Review of antibody Fv variants against a helix-turn-helix protein

The target was a helix-turn-helix domain-containing protein from Gammaproteobacteria, or possibly one domain of it. Its binding site combined a helical face with neighbouring strands and loops, mostly near the C-terminus.

Target sequence: MIQYIKLNNTNQIQINDSGKGVYYALIWFWKGRKTKISYGELSDKSGVSDHGIRFWLRALRNIGVIDIDDESHYLSFTLKHIERDNVEFIYSNF

Starting Fv: VH: EVQLVQSGAEVKKPGESLKISCKGSGYTFTNYLIGWVRQMPGKGLEWMGMINPSNSQTQYSPSFQGQVTISADKSITTAYLQWSSLKASDTAMYYCARVLNVEGTYITDPWGQGTLVTVSS VL: DIVMTQTPLSSPVTLGQPASISCRSSQSPKSFWAPLFYSWLQQRPGQPPRLLIYKGSDRASGVPDRFSGSGAGTDFTLKISRVEAEDVGVYYCMQTYQFPYTFGGGTKVEIK

Structure prediction before any mutation:
Amino acid sequence: MIQYIKLNNTNQIQINDSGKGVYYALIWFWKGRKTKISYGELSDKSGVSDHGIRFWLRALRNIGVIDIDDESHYLSFTLKHIERDNVEFIYSNF
Amino acid sequence: EVQLVQSGAEVKKPGESLKISCKGSGYTFTNYLIGWVRQMPGKGLEWMGMINPSNSQTQYSPSFQGQVTISADKSITTAYLQWSSLKASDTAMYYCARVLNVEGTYITDPWGQGTLVTVSS
Amino acid sequence: DIVMTQTPLSSPVTLGQPASISCRSSQSPKSFWAPLFYSWLQQRPGQPPRLLIYKGSDRASGVPDRFSGSGAGTDFTLKISRVEAEDVGVYYCMQTYQFPYTFGGGTKVEIK
């Protein structure tokens, strides 16, 4: 069954466990007040390869969940819609 | 106080139709989903399906697809569960629950008090 | 469908003693975030279910701190540190990770 990440009534994209892993890892670091992280740290926490991380960071930025500013070994991010009810995982336009 | 109040107990015969209700109060009804859960006598809980009252979209668990209809009337903040032709095996307690999104996960809070449906010859 | 297997089926406990209820999911991501999709419900005799624990470990409003939830991967635990008379009832784990949502078979906690 195909699942989507939805930001309120705006754009939605397909998401799998890898994408969820990246999203929840970012939440975890943000709640720990660490918004400049290495790709290795994000890979370890999310369980997603560096290639998958780049894909999902781009996807999450494109739908407006995060802003990112990356450097060769590090990224800095801001959660744009941090309120808990702004992001949903849905199976259709439910 | 957020509440879900369900319609009263029903005693029915096989083949009869039935529509039971779940009225929400104390919150913005269209901001949350409503789920329906069956509990057969002496048994556990079974998720039947849910509705988004804002757009009337429904999702049914496979075993209930085509067996019941879930609907809502947002103008009176009420969700419904209905059968076109009851069977004795429909005898159960039926609960509605408000479904909230918390950090991308659904949880159920609160639950209605339940509606006992008895179907017997 | 995800099968939730609860143990024990029945947990008779002396007042003031701890109780521990386990729930195993037939499939779940093996990741730190898996517990977010699991909750625990309490059903006292003759009452509707009530949310106790959500996101694996967060207590719902009005739930005493003697209730705690934990888990990782596919294995989840509800603990009651000191069972009181009002804790008698049936406890269910529930997953909302994958539709259709499913419950464990229930664990009856009773005073012996």

Nothing was measured in a laboratory; every structure and every outcome came from computation. Numbering runs sequentially along each chain, without an antibody scheme, and binder residues are marked heavy or light.

In the starting model, CDR-L1 lay against the helical face around target Tyr24, CDR-H3 reached target Lys31 and Val87, and CDR-L3 met target Asp17 and Tyr91. CDR-H1 and CDR-H2 gathered around the target's last residue, Phe94. Each candidate was compared with the parent sequence, meaning the best design up to that point.

1. Relative to the parent sequence, heavy valine 102 to tyrosine with heavy glycine 104 to tryptophan made a far poorer predicted binder. Both original CDR-H3 residues only grazed the target, the valine at target Arg84 and Asp85, the glycine at target Tyr24, Val87 and Phe89. The candidate could not be placed reliably. Two large rings may have crowded the loop, though their effects could not be separated.

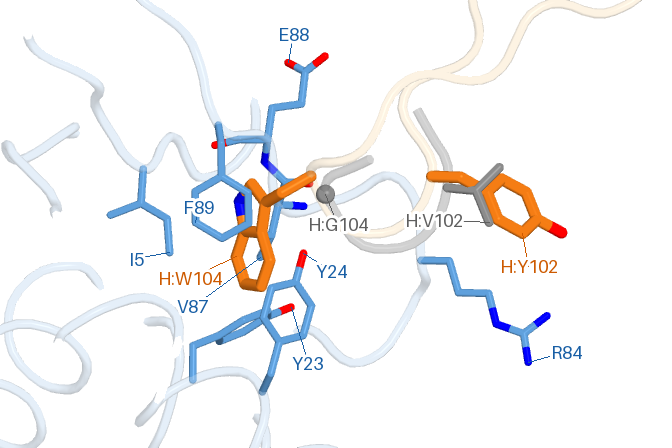
Heavy valine 102 to tyrosine and glycine 104 to tryptophan overlaid on the parent pose, with old side chains gray, new ones orange and target residues, including Tyr24, Arg84 and Val87, blue. Only one of the repeated predictions is pictured each time, with dashes for its possible hydrogen bonds; the description keeps to bonds found in a majority of the models.

2. Carrying light phenylalanine 32 to tryptophan, the Fv was predicted to bind better than the parent sequence. In CDR-L1, the phenylalanine had rested against target Tyr24, Ala25, Trp28 and Lys45. Tryptophan kept all but the alanine contact and added a hydrogen bond to the target Lys45 backbone, while light Phe37 gained contact with target Phe89. The indole probably helped by combining aromatic packing with a donor that phenylalanine lacks. The mutation was kept.

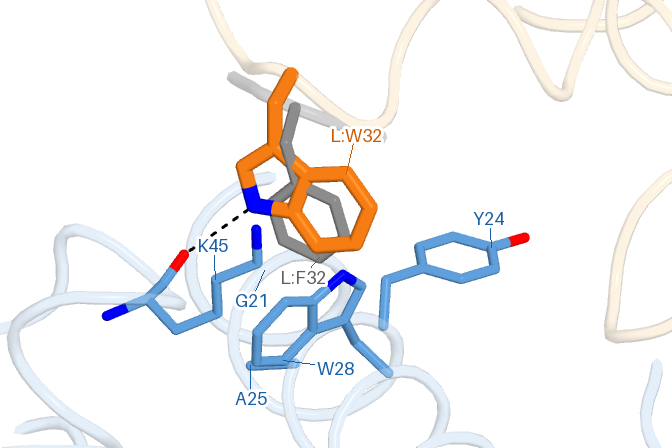
Light phenylalanine 32 to tryptophan, with target Tyr24, Trp28 and Lys45.

3. Light tryptophan 33 to glutamine sharply weakened predicted affinity. This CDR-L1 tryptophan had covered target Asp17, Lys20, Gly21 and Tyr24, and no dependable pose emerged with glutamine. A helical glycine leaves room for a broad ring to lie flat, a role that a flexible polar side chain probably could not fill.

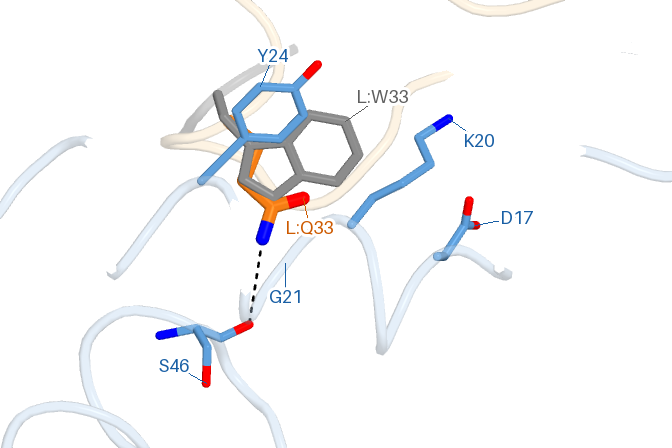
Light tryptophan 33 to glutamine, with target Asp17, Lys20, Gly21 and Tyr24.

4. Against the parent sequence, heavy tyrosine 106 to arginine, heavy threonine 108 to phenylalanine and light phenylalanine 99 to leucine together gave a better predicted binder. In CDR-H3, the tyrosine's hydrogen bond to target Glu88 gave way to glancing arginine contacts with target Phe89, Ile90 and Phe94. Heavy position 108 had no consistent contact before or after. In CDR-L3, leucine preserved the packing and backbone hydrogen bond with target Tyr91 and also reached target Met1. Heavy Gln57 picked up target Asn93. No single mutation could be credited, and all three were carried forward.

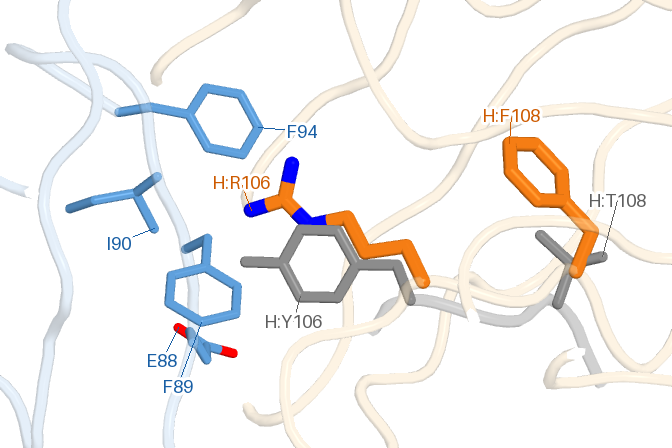
Heavy tyrosine 106 to arginine and threonine 108 to phenylalanine, with target Glu88, Phe89, Ile90 and Phe94.

5. With heavy asparagine 52 to glutamate, light tryptophan 33 to phenylalanine and light glutamine 98 to methionine, the Fv was expected to bind far worse than the parent sequence. The asparagine had lain against target Phe94, the tryptophan had covered the helix, and the glutamine had brushed target Tyr91. No trustworthy pose remained. A smaller ring on the helix or a new charge beside target Phe94 could each have contributed.

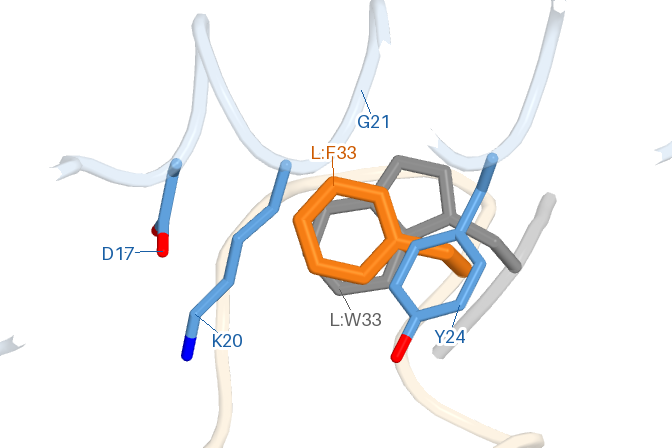
Light tryptophan 33 to phenylalanine, with target Asp17, Lys20, Gly21 and Tyr24.

6. Heavy threonine 58 to arginine with light phenylalanine 37 to tyrosine greatly lowered computed affinity. The CDR-H2 position lost its marginal contact with target Phe94. In CDR-L1, tyrosine still leaned on target Tyr24 and now hydrogen-bonded to it, but no longer packed against target Phe89. The hydroxyl may have suited this aromatic patch poorly, although the arginine could equally have been responsible.

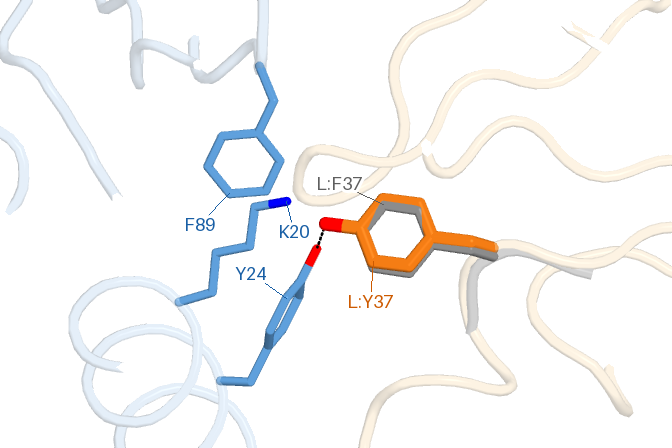
Light phenylalanine 37 to tyrosine, with target Lys20, Tyr24 and Phe89.

7. Compared with the parent sequence, heavy asparagine 52 to phenylalanine with heavy threonine 105 to tyrosine made a much poorer modelled binder. Heavy position 105 skimmed target Tyr24 either way. Heavy positions 33, 50 and 52 all lost their packing against target Phe94, and heavy Gln57 lost target Asn93, suggesting that the bulkier CDR-H2 residue disturbed the seat for the target's tail. A new salt bridge from heavy Arg106 to target Glu88 and a backbone hydrogen bond from light Tyr97 to target Tyr91 did not compensate.

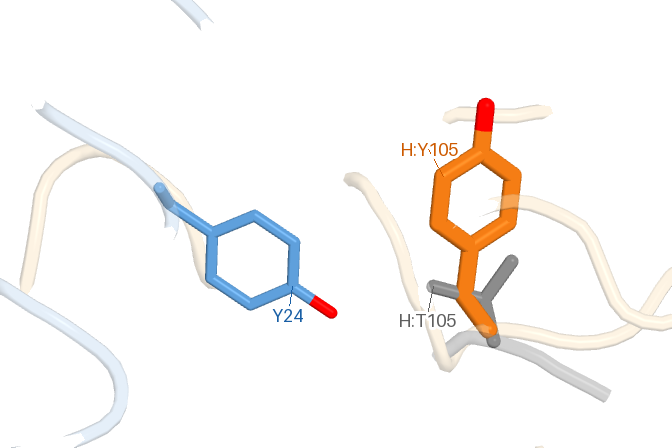
Heavy threonine 105 to tyrosine, with target Tyr24.

8. Carrying heavy glutamate 103 to aspartate and light leucine 99 back to phenylalanine, the Fv was predicted to bind far worse than the parent sequence. In CDR-H3, aspartate retained the backbone hydrogen bond to target Tyr24 and the salt bridge with target Lys31, but lost target Ile27 and Ile82 and sat near target Asp85. The phenylalanine held target Tyr91 but gave up target Met1. Reduced packing and repulsion between the acids were plausible causes, with neither mutation isolated.

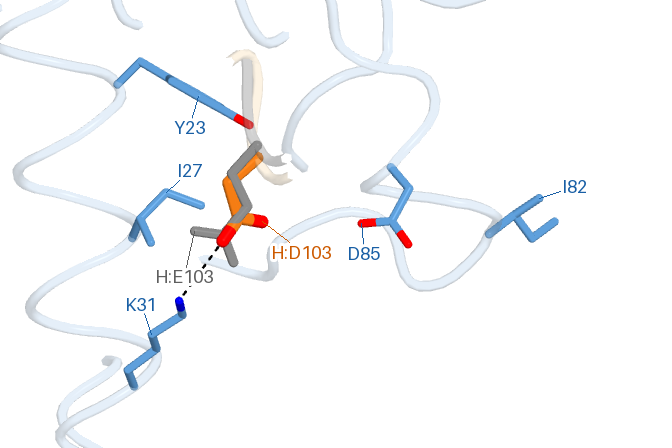
Heavy glutamate 103 to aspartate, with target Ile27, Lys31, Ile82 and Asp85.

9. Heavy arginine 106 to methionine weakened predicted affinity. Arginine had brushed target Phe89, Ile90 and Phe94, whereas methionine brushed only the first. Such faint contacts explained little, though a positive charge may have been useful near target Glu88 and the C-terminus.

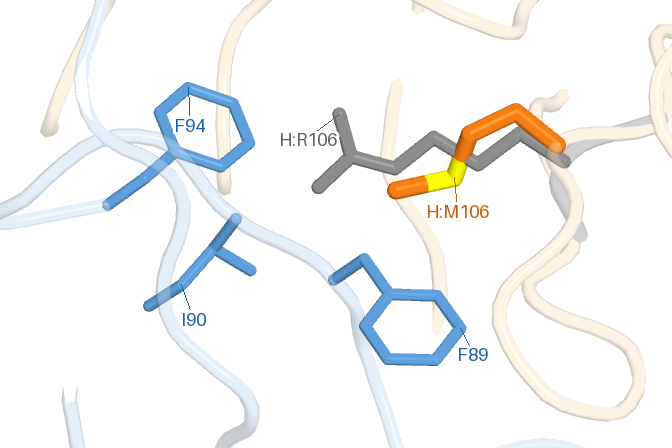
Heavy arginine 106 to methionine, with target Phe89, Ile90 and Phe94.

10. Relative to the parent sequence, heavy glycine 104 to proline produced a far poorer predicted binder. Glycine had lightly touched target Tyr24 and the strand from Val87 to Phe89, and the proline candidate had no reliable placement. Together with candidate 1, this suggested that CDR-H3 needed glycine's small size or backbone freedom here. Proline also removes the backbone NH that could bond to a strand.

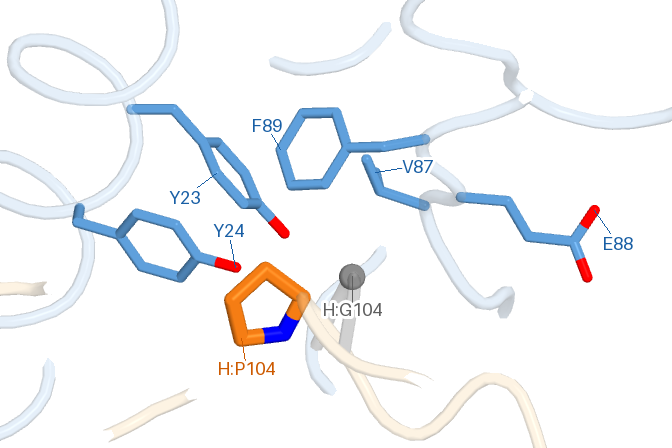
Heavy glycine 104 to proline overlaid on the parent pose, with target Tyr24, Val87, Glu88 and Phe89.

11. With heavy glutamate 103 to aspartate and light phenylalanine 37 to isoleucine, the Fv was expected to bind much worse than the parent sequence. The glutamate had paired with target Lys31, and the phenylalanine had lain against target Tyr24 and Phe89. The new pose was too uncertain to interpret. The shorter acid, also present in candidate 8, was a suspect, but so was the missing ring.

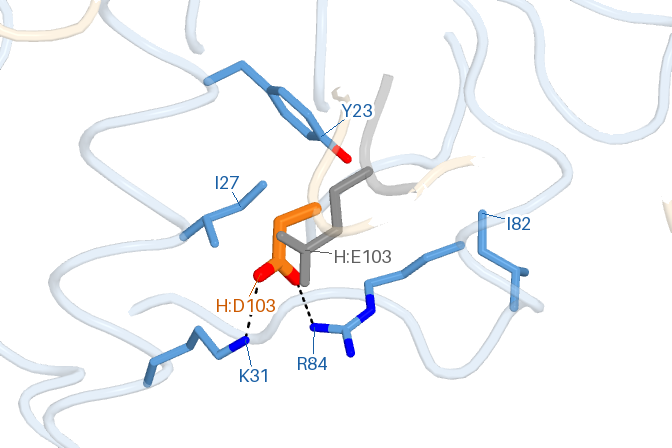
Heavy glutamate 103 to aspartate, with target Tyr23, Ile27, Lys31, Ile82 and Arg84.

12. Heavy leucine 33 to isoleucine with heavy threonine 58 to serine improved computed affinity. In CDR-H1, isoleucine packed against target Phe94 as leucine had, and serine, like threonine, only grazed that ring. Heavy Arg106 now packed against it too. These conservative changes may have let the target's tail settle more snugly, but their own contacts did not explain the gain. Both were kept.

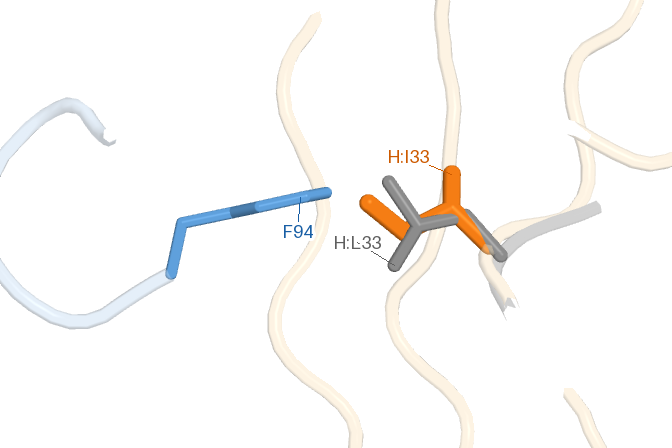
Heavy leucine 33 to isoleucine, with target Phe94.

13. Against the parent sequence, light tryptophan 33 to serine made a far poorer modelled binder. No credible pose was found without the indole that had spanned target Asp17, Lys20, Gly21 and Tyr24. As with glutamine, a smaller polar residue presumably left that stretch of helix uncovered.

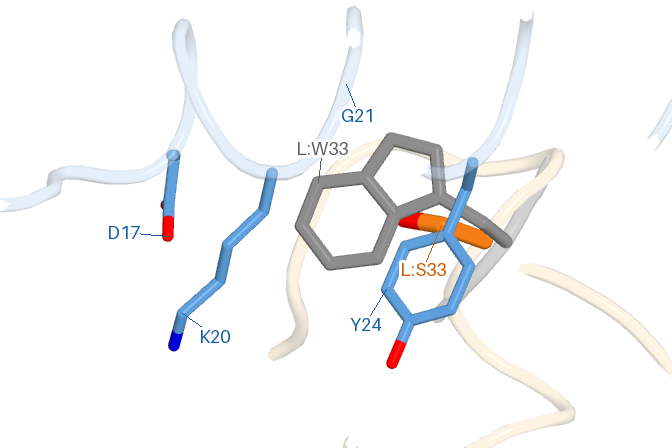
Light tryptophan 33 to serine overlaid on the parent pose, with target Asp17, Lys20, Gly21 and Tyr24.

14. Carrying heavy tyrosine 32 to methionine, the Fv was predicted to bind about as well as the parent sequence. Neither residue at this CDR-H1 position made lasting contact with the target, which probably explained the tolerance. The mutation was not adopted.

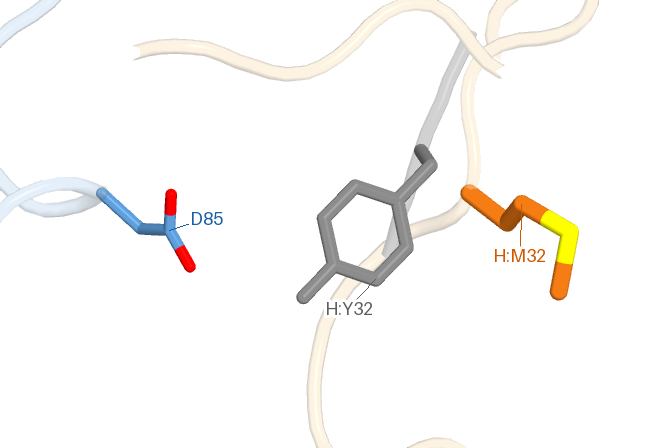
Heavy tyrosine 32 to methionine, with target Asp85.

15. Light tryptophan 33 to histidine with light tyrosine 97 to threonine severely weakened predicted affinity. The tryptophan had covered the helix while the CDR-L3 tyrosine hydrogen-bonded to target Asp17, and the candidate could not be positioned with confidence. Histidine may have offered too little surface, or threonine too little reach. The parent sequence stood.

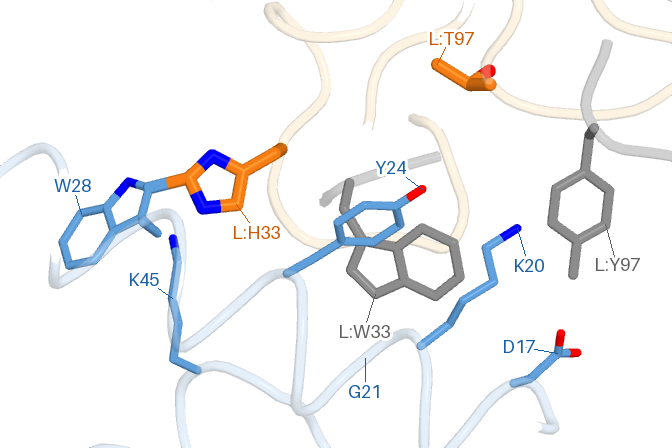
Light tryptophan 33 to histidine and tyrosine 97 to threonine, with target Asp17, Lys20, Gly21 and Tyr24.

The best design was candidate 12, which had a confidently modelled interface and was predicted to bind far better than the start. It carried light Trp32 and Leu99 together with heavy Ile33, Ser58, Arg106 and Phe108.

Final Fv: VH: EVQLVQSGAEVKKPGESLKISCKGSGYTFTNYIIGWVRQMPGKGLEWMGMINPSNSQSQYSPSFQGQVTISADKSITTAYLQWSSLKASDTAMYYCARVLNVEGTRIFDPWGQGTLVTVSS VL: DIVMTQTPLSSPVTLGQPASISCRSSQSPKSWWAPLFYSWLQQRPGQPPRLLIYKGSDRASGVPDRFSGSGAGTDFTLKISRVEAEDVGVYYCMQTYQLPYTFGGGTKVEIK

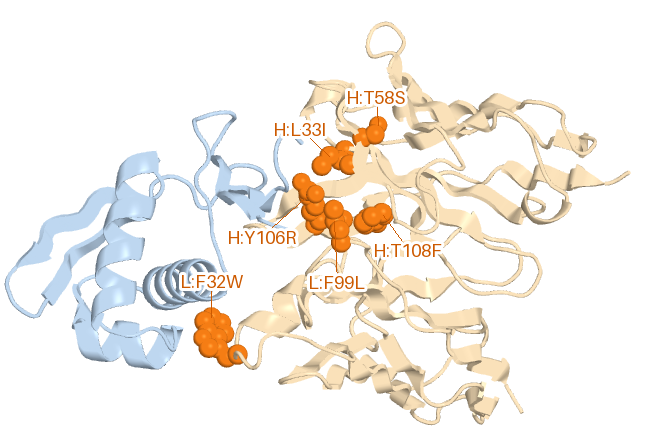
The whole final complex, with the target pale blue, the binder pale orange and side chains that differ from the start as orange spheres.

On the target's helical face, the predictions favored large aromatics from CDR-L1: light Trp32 against target Trp28 and Lys45, light Trp33 over target Gly21, and light Phe37 against target Tyr24 and Phe89. In CDR-L3, light Tyr97 supplied a hydrogen bond to target Asp17, and light Leu99 held target Tyr91. In CDR-H3, they favored the longer acid, heavy Glu103, opposite target Lys31, with heavy Asn101 and Gly104 bonding to the backbone of target Val87. Target Phe94 was best accommodated by heavy Ile33, Met50, Asn52, Gln57, Gln59 and Arg106, with arginine preferred to methionine at the last position.

The predictions argued most clearly against replacing light Trp33 or heavy Gly104. Bulk or negative charge at heavy 52, aspartate at heavy 103, and tyrosine or isoleucine at light 37 also looked unfavorable, although each was seen only alongside other mutations. New polar contacts did not rescue candidates that had lost packing against target Phe89 or Phe94.